Side-chain swaps in a minibinder against ribosomal RNA large subunit methyltransferase H

The target was ribosomal RNA large subunit methyltransferase H from Burkholderia ambifaria.

Target sequence: MKLFILAVGHKMPGWIASGFDEYTKRMPPELRIELREIKPELRSGGRSAESVMAAERQKIEAALPKGARIVALDERGRDWTTMQLAQALPAWQQDGRDVAFVIGGADGLDPELKARADVLLRISSMTLPHGMVRVLLAEQLYRAWSITQNHPYHRA

Starting binder sequence: GKLYRLFKDAKEAIESFDGEGTIDEVIEALEKLLEELEKDEDLEEEADEVDEAIAYFFNNYIYIKV

Predicted complex (target, then binder):
Amino acid sequence: MKLFILAVGHKMPGWIASGFDEYTKRMPPELRIELREIKPELRSGGRSAESVMAAERQKIEAALPKGARIVALDERGRDWTTMQLAQALPAWQQDGRDVAFVIGGADGLDPELKARADVLLRISSMTLPHGMVRVLLAEQLYRAWSITQNHPYHRA
Amino acid sequence: GKLYRLFKDAKEAIESFDGEGTIDEVIEALEKLLEELEKDEDLEEEADEVDEAIAYFFNNYIYIKV
Repeated sequence: MKLFILAVGHKMPGWIASGFDEYTKRMPPELRIELREIKPELRSGGRSAESVMAAERQKIEAALPKGARIVALDERGRDWTTMQLAQALPAWQQDGRDVAFVIGGADGLDPELKARADVLLRISSMTLPHGMVRVLLAEQLYRAWSITQNHPYHRA
Repeated sequence: GKLYRLFKDAKEAIESFDGEGTIDEVIEALEKLLEELEKDEDLEEEADEVDEAIAYFFNNYIYIKV
């Protein structure tokens, strides 16, 4: 099973890139994370949020690995704890499909993409800078893996 | 011309940037400028610089709930 992070946003500041890499480099070979950045659509020129999200959806769908389990990040998703993420990880490995986490742009993800997702996941009730979401997700994936291995990184 | 006005609008938006309300104005002004720059292959370097500015504001000042 391979993990993918499809994230709207590119040309990350160095601190975001460094933070993301810090945790993805710790992932085991059997759970390697591949980042696929989606260039944000232009929002100017009177474009509606719906139009921008639909255009971003098309780019996201083109970048999705075939047959992957889609985990869409959304504020109305399931409010999982770290332990629930850690429980999901082995179940996904047994299923054998690759897993793609999807992070939308400024207005979120298109409703059609969310409707086809296998899981709608809420990362936090807090408001975050957009670029930080991928860092937090990478850290939580490493933490989830560490729990499945009884690695001392996670302290209950 | 149009390009000069767009550069001026973008500069004014950045100079008046104070956070929440003006981040959308900054991004809009920069995006309009980018679209015009992209019409001219001789201005590719300028377009790249504006795209980097858009990315800077997007990544540091656009906030989301997920």

All structures were computed, and every verdict on binding comes from a prediction of the interface rather than a measurement.

Mutant 1. Ala55→Leu/Phe58→Gln/Tyr63→Gln/Ile64→Tyr was predicted to be damaging, and the starting binder remained the parent sequence. In the binder's third helix, Ala55 had rested against target His10 and Lys11, and Phe58 against target Pro40, Gly105, Ala106 and His130. In its tail, Tyr63 had covered target Thr127 to Pro129, while Ile64 met target Ala106, His130 and Val133. The mutant could not be placed reliably on the target. Losing two aromatic rings while enlarging two other interface side chains may have spoiled the fit.

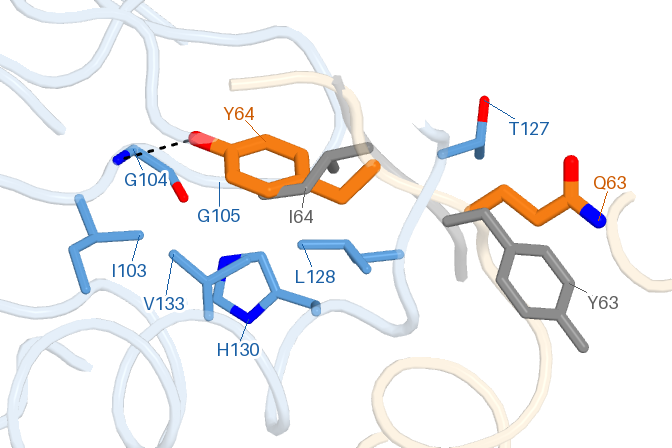
Ile64→Tyr and Tyr63→Gln near target Thr127, Leu128, His130 and Val133, with old side chains gray, new ones orange and target residues blue. Here and below, any dashes link polar atoms that lie close in one sampled model; the discussion ignores those that don't recur across predictions.

Mutant 2. Glu35→Ile/Phe58→Tyr was predicted to be advantageous and became the parent sequence. In the binder's second helix, Ile35 stayed against target Leu42, a suitably nonpolar partner, but gave up the glutamate's salt bridge to target Arg47. Tyr58 kept the ring's contacts with target Pro40, Ala106 and His130, lost that with Gly105, and added a hydrogen bond to the Ala106 backbone, presumably through its hydroxyl. Either swap could have supplied the gain.

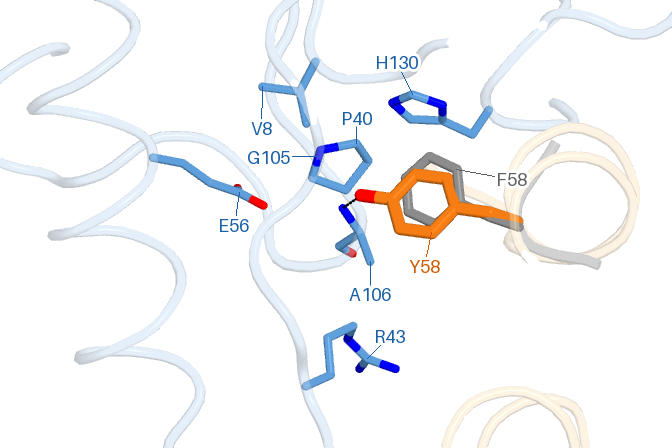
Phe58→Tyr among target Pro40, Gly105, Ala106 and His130.

Mutant 3. For Asp24→Gln/Tyr58→Leu/Tyr63→Trp/Ile64→Leu, the predicted effect was damaging, and the swaps were discarded. Gln24, in the second helix, lost the aspartate's salt bridge to target Arg43. Leu58 reached only target Pro40, forfeiting Ala106, His130 and the hydrogen bond. Trp63 and Leu64 retained their predecessors' partners, making removal of the ring at 58 a plausible, though unisolated, cause.

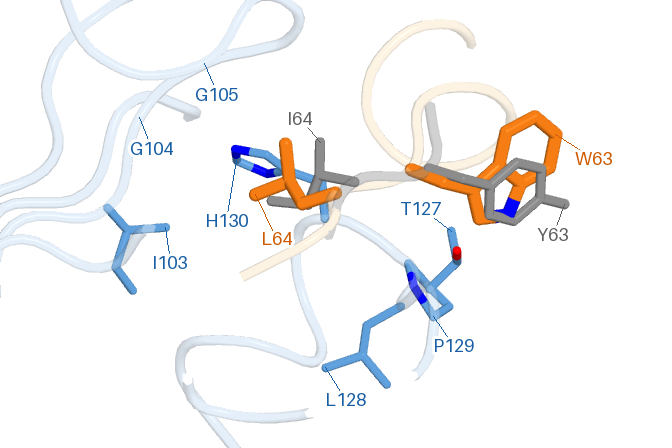
Ile64→Leu and Tyr63→Trp beside target Thr127, Leu128, Pro129 and His130.

Mutant 4. Asp24→Glu/Glu28→Gln/Asp48→Asn/Ala55→Glu was predicted to be damaging and was dropped. Glu24 did not maintain the bridge to target Arg43, Gln28 drew back from target Ser44, and Asn48 lost a marginal contact with target Lys11. Glu55 lay against target His10 and Lys11 without forming a salt bridge, while binder Asp51 switched from target Lys11 to Lys39. A larger, charged residue at 55 may have fitted this loop poorly, although the other swaps could also have contributed.

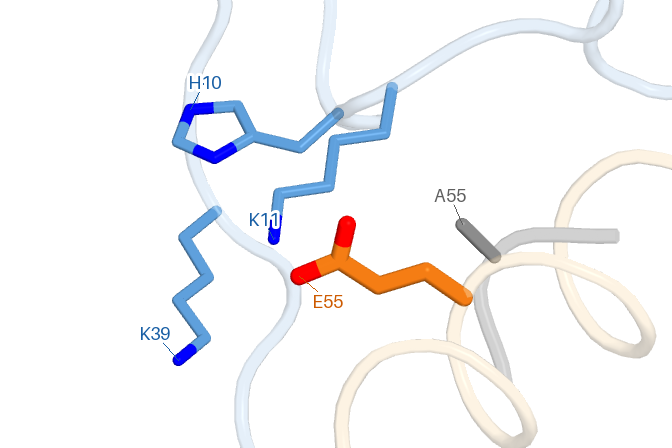
Ala55→Glu near target His10, Lys11 and Lys39.

Mutant 5. The single swap Asn59→Tyr, in the third helix, was predicted to be damaging, so the parent sequence stood. Asn59 had touched target Met12 and Pro13 and hydrogen-bonded to the backbones of target His10 and Gly131. Tyrosine reached further, adding target Gly9, Ile16 and His130, but lost the backbone hydrogen bond to Gly131. The wider contact brought no benefit, perhaps because the bulky ring shifted the helix on the target.

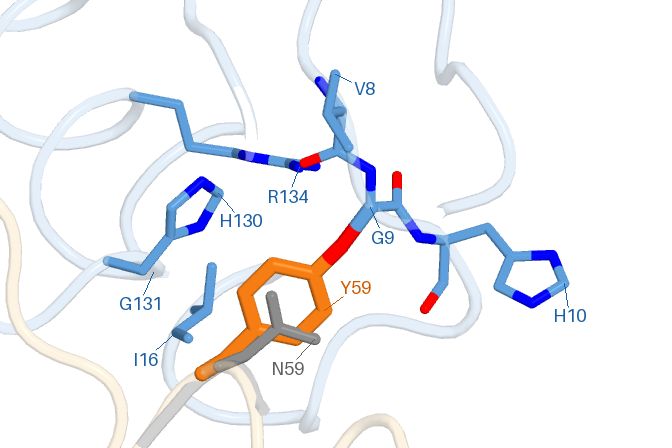
Asn59→Tyr among target Gly9, His10, Ile16, His130 and Gly131.

Mutant 6. Asp51→Glu/Asn60→Asp, both in the third helix, was predicted to be damaging and was set aside. The longer Glu51 still touched target Lys11 but moved its salt bridge to target Lys39. Asp60 lost the asparagine's hydrogen bond to target Trp15 and only grazed Pro13, Trp15, Ile16 and Pro129. A charge beside this nonpolar patch was the likelier liability.

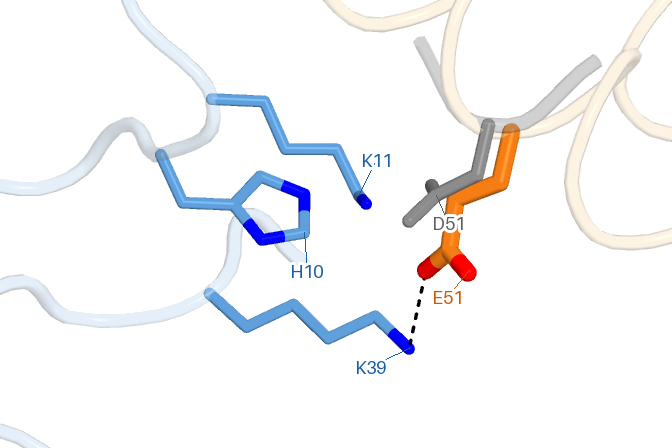
Asp51→Glu near target His10, Lys11 and Lys39.

Mutant 7. In the tail, Ile62→Leu/Tyr63→Glu was predicted to be tolerated, with no clear change, and the parent sequence was kept. Leu62 preserved the contact with target Ala106 and the backbone hydrogen bond to target His130, and also reached target Arg43. Glu63 held on to target Thr127 but not Leu128 or Pro129. The ring at 63 therefore seemed dispensable, unless Leu62 compensated for its loss.

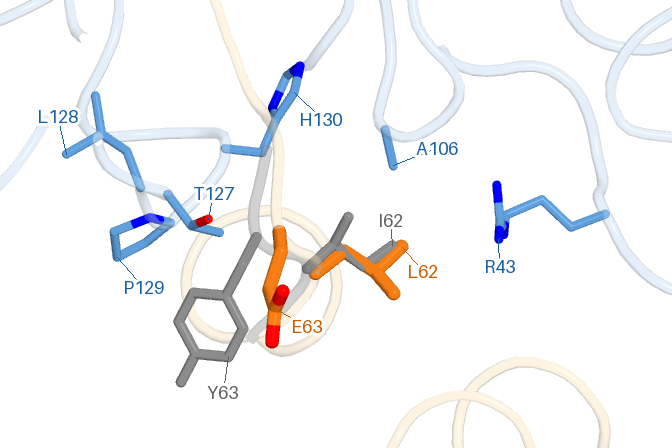
Ile62→Leu and Tyr63→Glu near target Arg43, Ala106 and Thr127 to His130.

Mutant 8. Glu20→Pro/Glu52→Asp left predicted binding about the same, and these tolerated swaps were not adopted. Position 20, in the first helix, had no lasting target contact with either residue. In the third helix, Asp52 formed a salt bridge with target Lys11, which the glutamate had merely touched. Binder Asn59 and Asn60 lost their hydrogen bonds to target Gly131 and Trp15, respectively, so neither bond appeared essential.

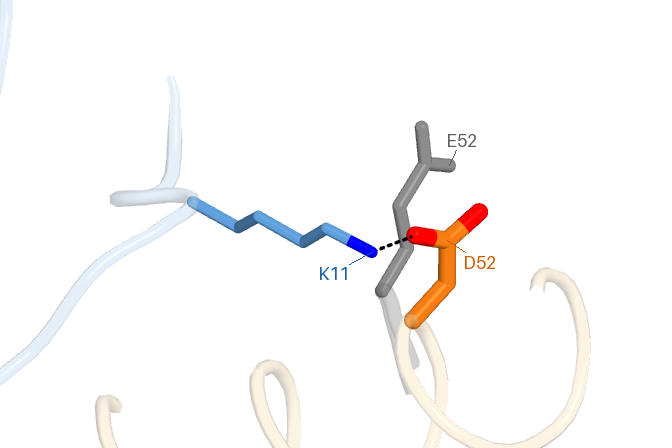
Glu52→Asp beside target Lys11.

Mutant 9. Asn60→Leu was predicted to be advantageous and was carried forward as the new parent sequence. In place of the hydrogen bond to target Trp15, leucine nestled against target Pro13, Trp15 and Ile16, where a loop enters a helix. Covering this nonpolar surface probably explained the gain, consistent with the poorer result of the mutant carrying Asp60. Elsewhere, binder Asp48 gained a salt bridge to target Lys11, and binder Asp24 lost its bridge to target Arg43.

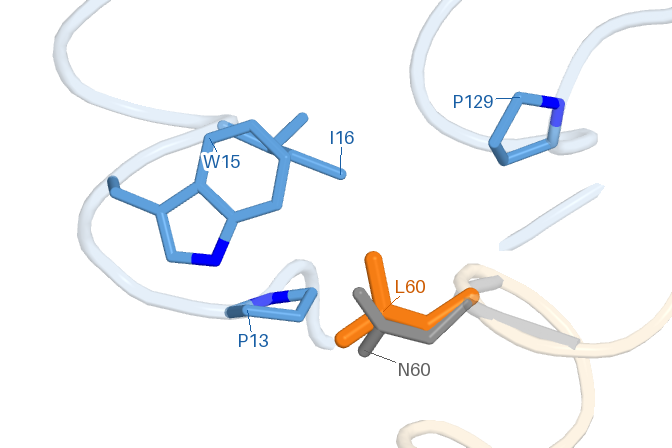
Asn60→Leu beside target Pro13, Trp15, Ile16 and Pro129.

Mutant 10. With Ile27→Leu/Asp51→Glu, the prediction was of a tolerated change with no net effect, and the parent sequence stayed. Position 27, in the second helix, only brushed target Arg43 before and after. Glu51 again traded a salt bridge with target Lys11 for one with Lys39, apparently an even exchange.

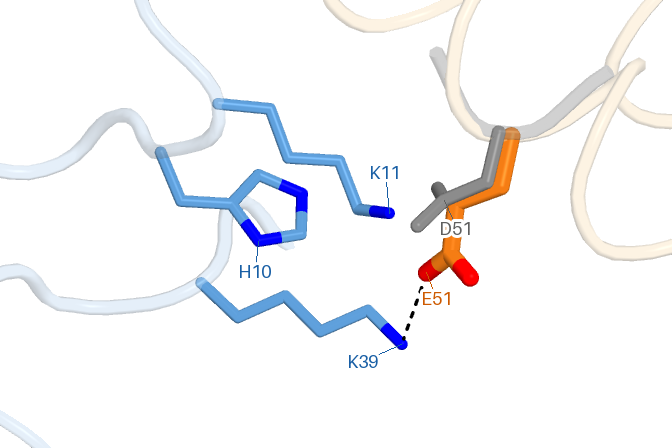
Asp51→Glu with target His10, Lys11 and Lys39.

Mutant 11. Asp51→Glu alone was predicted to be tolerated, changed little and was not retained. Its salt bridge moved to target Lys39, and binder Asp48 and Glu52 lost contact with target Lys11. This neutral result, albeit on a newer parent sequence, pointed further to Asp60 as the problem in mutant 6.

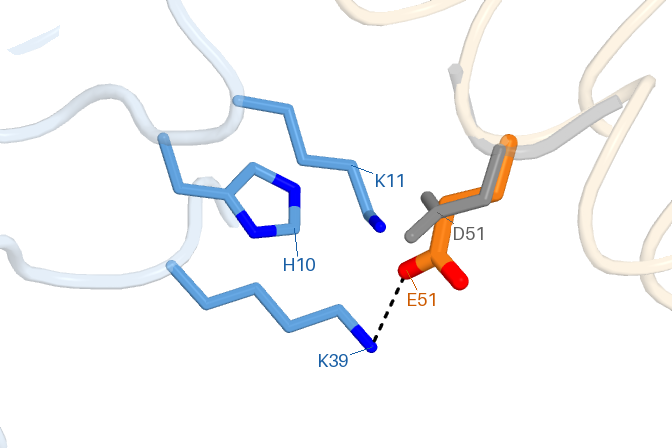
The lone Asp51→Glu swap near target His10, Lys11 and Lys39.

Mutant 12. Predicted binding held level with Glu28→Asp/Asp51→Glu, a tolerated pair that did not replace the parent sequence. The shorter Asp28 still reached target Ser44 from the second helix. Glu51 lay against target His10 and Lys11 and bridged to Lys39 instead of Lys11, so both shortening one acid and lengthening the other preserved contact.

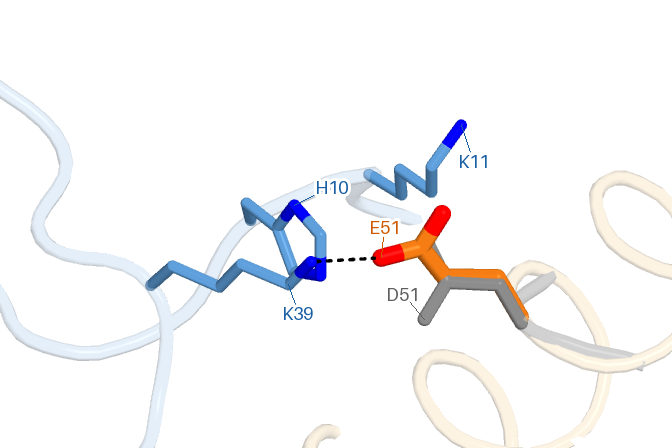
Asp51→Glu beside target His10, Lys11 and Lys39.

Mutant 13. Glu52→Asp was predicted to be tolerated, with no clear gain, and was left out. As before, a simple contact with target Lys11 became a salt bridge, while binder Leu60 lost touch with target Ile16. That lysine already paired with binder Asp48 and Asp51 in the parent sequence, so another acid may have had little to add.

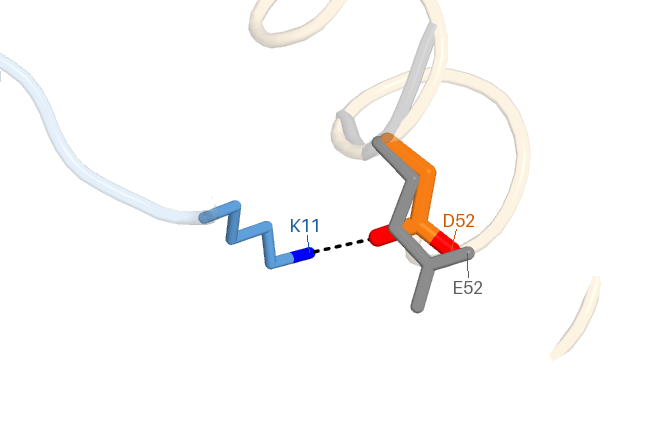
Glu52→Asp next to target Lys11.

Mutant 14. Asp48→Glu/Glu52→Asp was likewise predicted to be tolerated, leaving the parent sequence in place. Glu48 kept the aspartate's salt bridge to target Lys11 and Asp52 added one, while binder Ala55 and Leu60 lost target His10 and Ile16, respectively. Rearranging the acids around this lysine again made no evident difference.

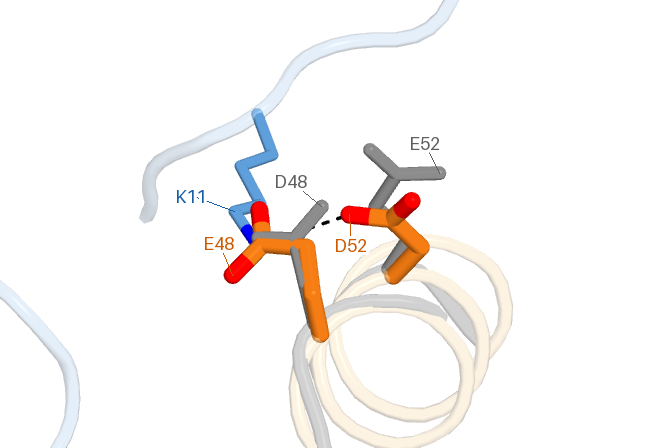
Glu52→Asp and Asp48→Glu around target Lys11.

Mutant 15. The charge reversal Glu28→Lys was predicted to be tolerated, about equal to the parent sequence, and was not kept. Lysine maintained the contact with target Ser44 and also touched target Arg43 despite their like charges. Position 28 thus appeared not to depend on a negative charge.

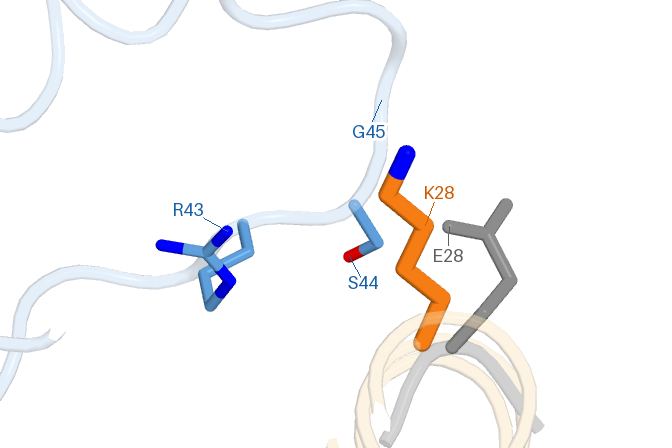
Glu28→Lys near target Arg43, Ser44 and Gly45.

Mutant 16. Ile23→Val/Leu34→Tyr/Glu44→Ala/Asp51→Glu was predicted to be advantageous and was adopted. Binder positions 23 (second helix) and 44 (third helix) had no persistent target contact before or after, and Tyr34 (second helix) gained only a glancing one with target Lys39. Glu51 made its usual switch from Lys11 to Lys39, and binder Asp24 regained target Arg43. Since Glu51 alone had been neutral, the gain presumably involved the other swaps, but the contacts did not explain it.

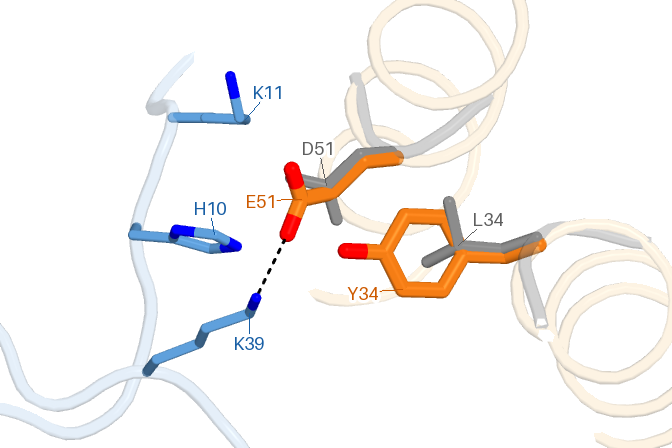
Asp51→Glu and Leu34→Tyr near target His10, Lys11 and Lys39.

Mutant 16 was the best design overall, with a confidently modelled interface and predicted binding far better than at the start. It carried Ile23→Val/Leu34→Tyr/Glu35→Ile/Glu44→Ala/Asp51→Glu/Phe58→Tyr/Asn60→Leu.

Final binder sequence: GKLYRLFKDAKEAIESFDGEGTVDEVIEALEKLYIELEKDEDLAEEADEVEEAIAYFYNLYIYIKV

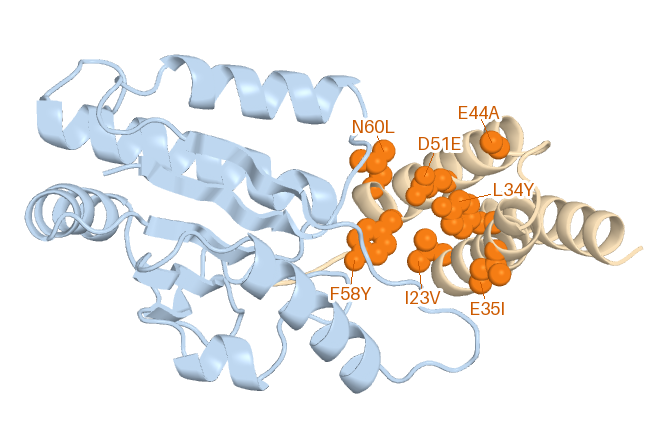
The final complex, with the target pale blue, the binder pale orange and side chains that differ from the start as orange spheres.

The predictions favored a binder whose third helix and tail carried most of the interface. The clearest preference was for leucine at 60, a nonpolar side chain covering target Pro13, Trp15 and Ile16. Tyrosine at 58, against target Pro40 and His130 and bonded to the Ala106 backbone, was favored jointly with isoleucine at 35 on target Leu42. Asparagine was preferred to tyrosine at 59, and alanine was retained at 55. In the tail, binder Ile62, Ile64 and Val66 combined nonpolar contacts with backbone hydrogen bonds to target His130, Leu128, Ile123 and Ser124, while binder Glu31 hydrogen-bonded to target Arg43 and Ser44 from the second helix. These backbone bonds persisted from the start, and positions 31 and 66 were never varied.

Either acid served at binder positions 48, 51 and 52, near target Lys11 and Lys39, and position 28 accepted either charge. The predictions argued against a bulky ring at 59 and, less firmly because the swaps came in groups, against a negative charge at 60, a larger residue at 55 or loss of the ring at 58. Extra contacts or salt bridges did not by themselves ensure better predicted binding.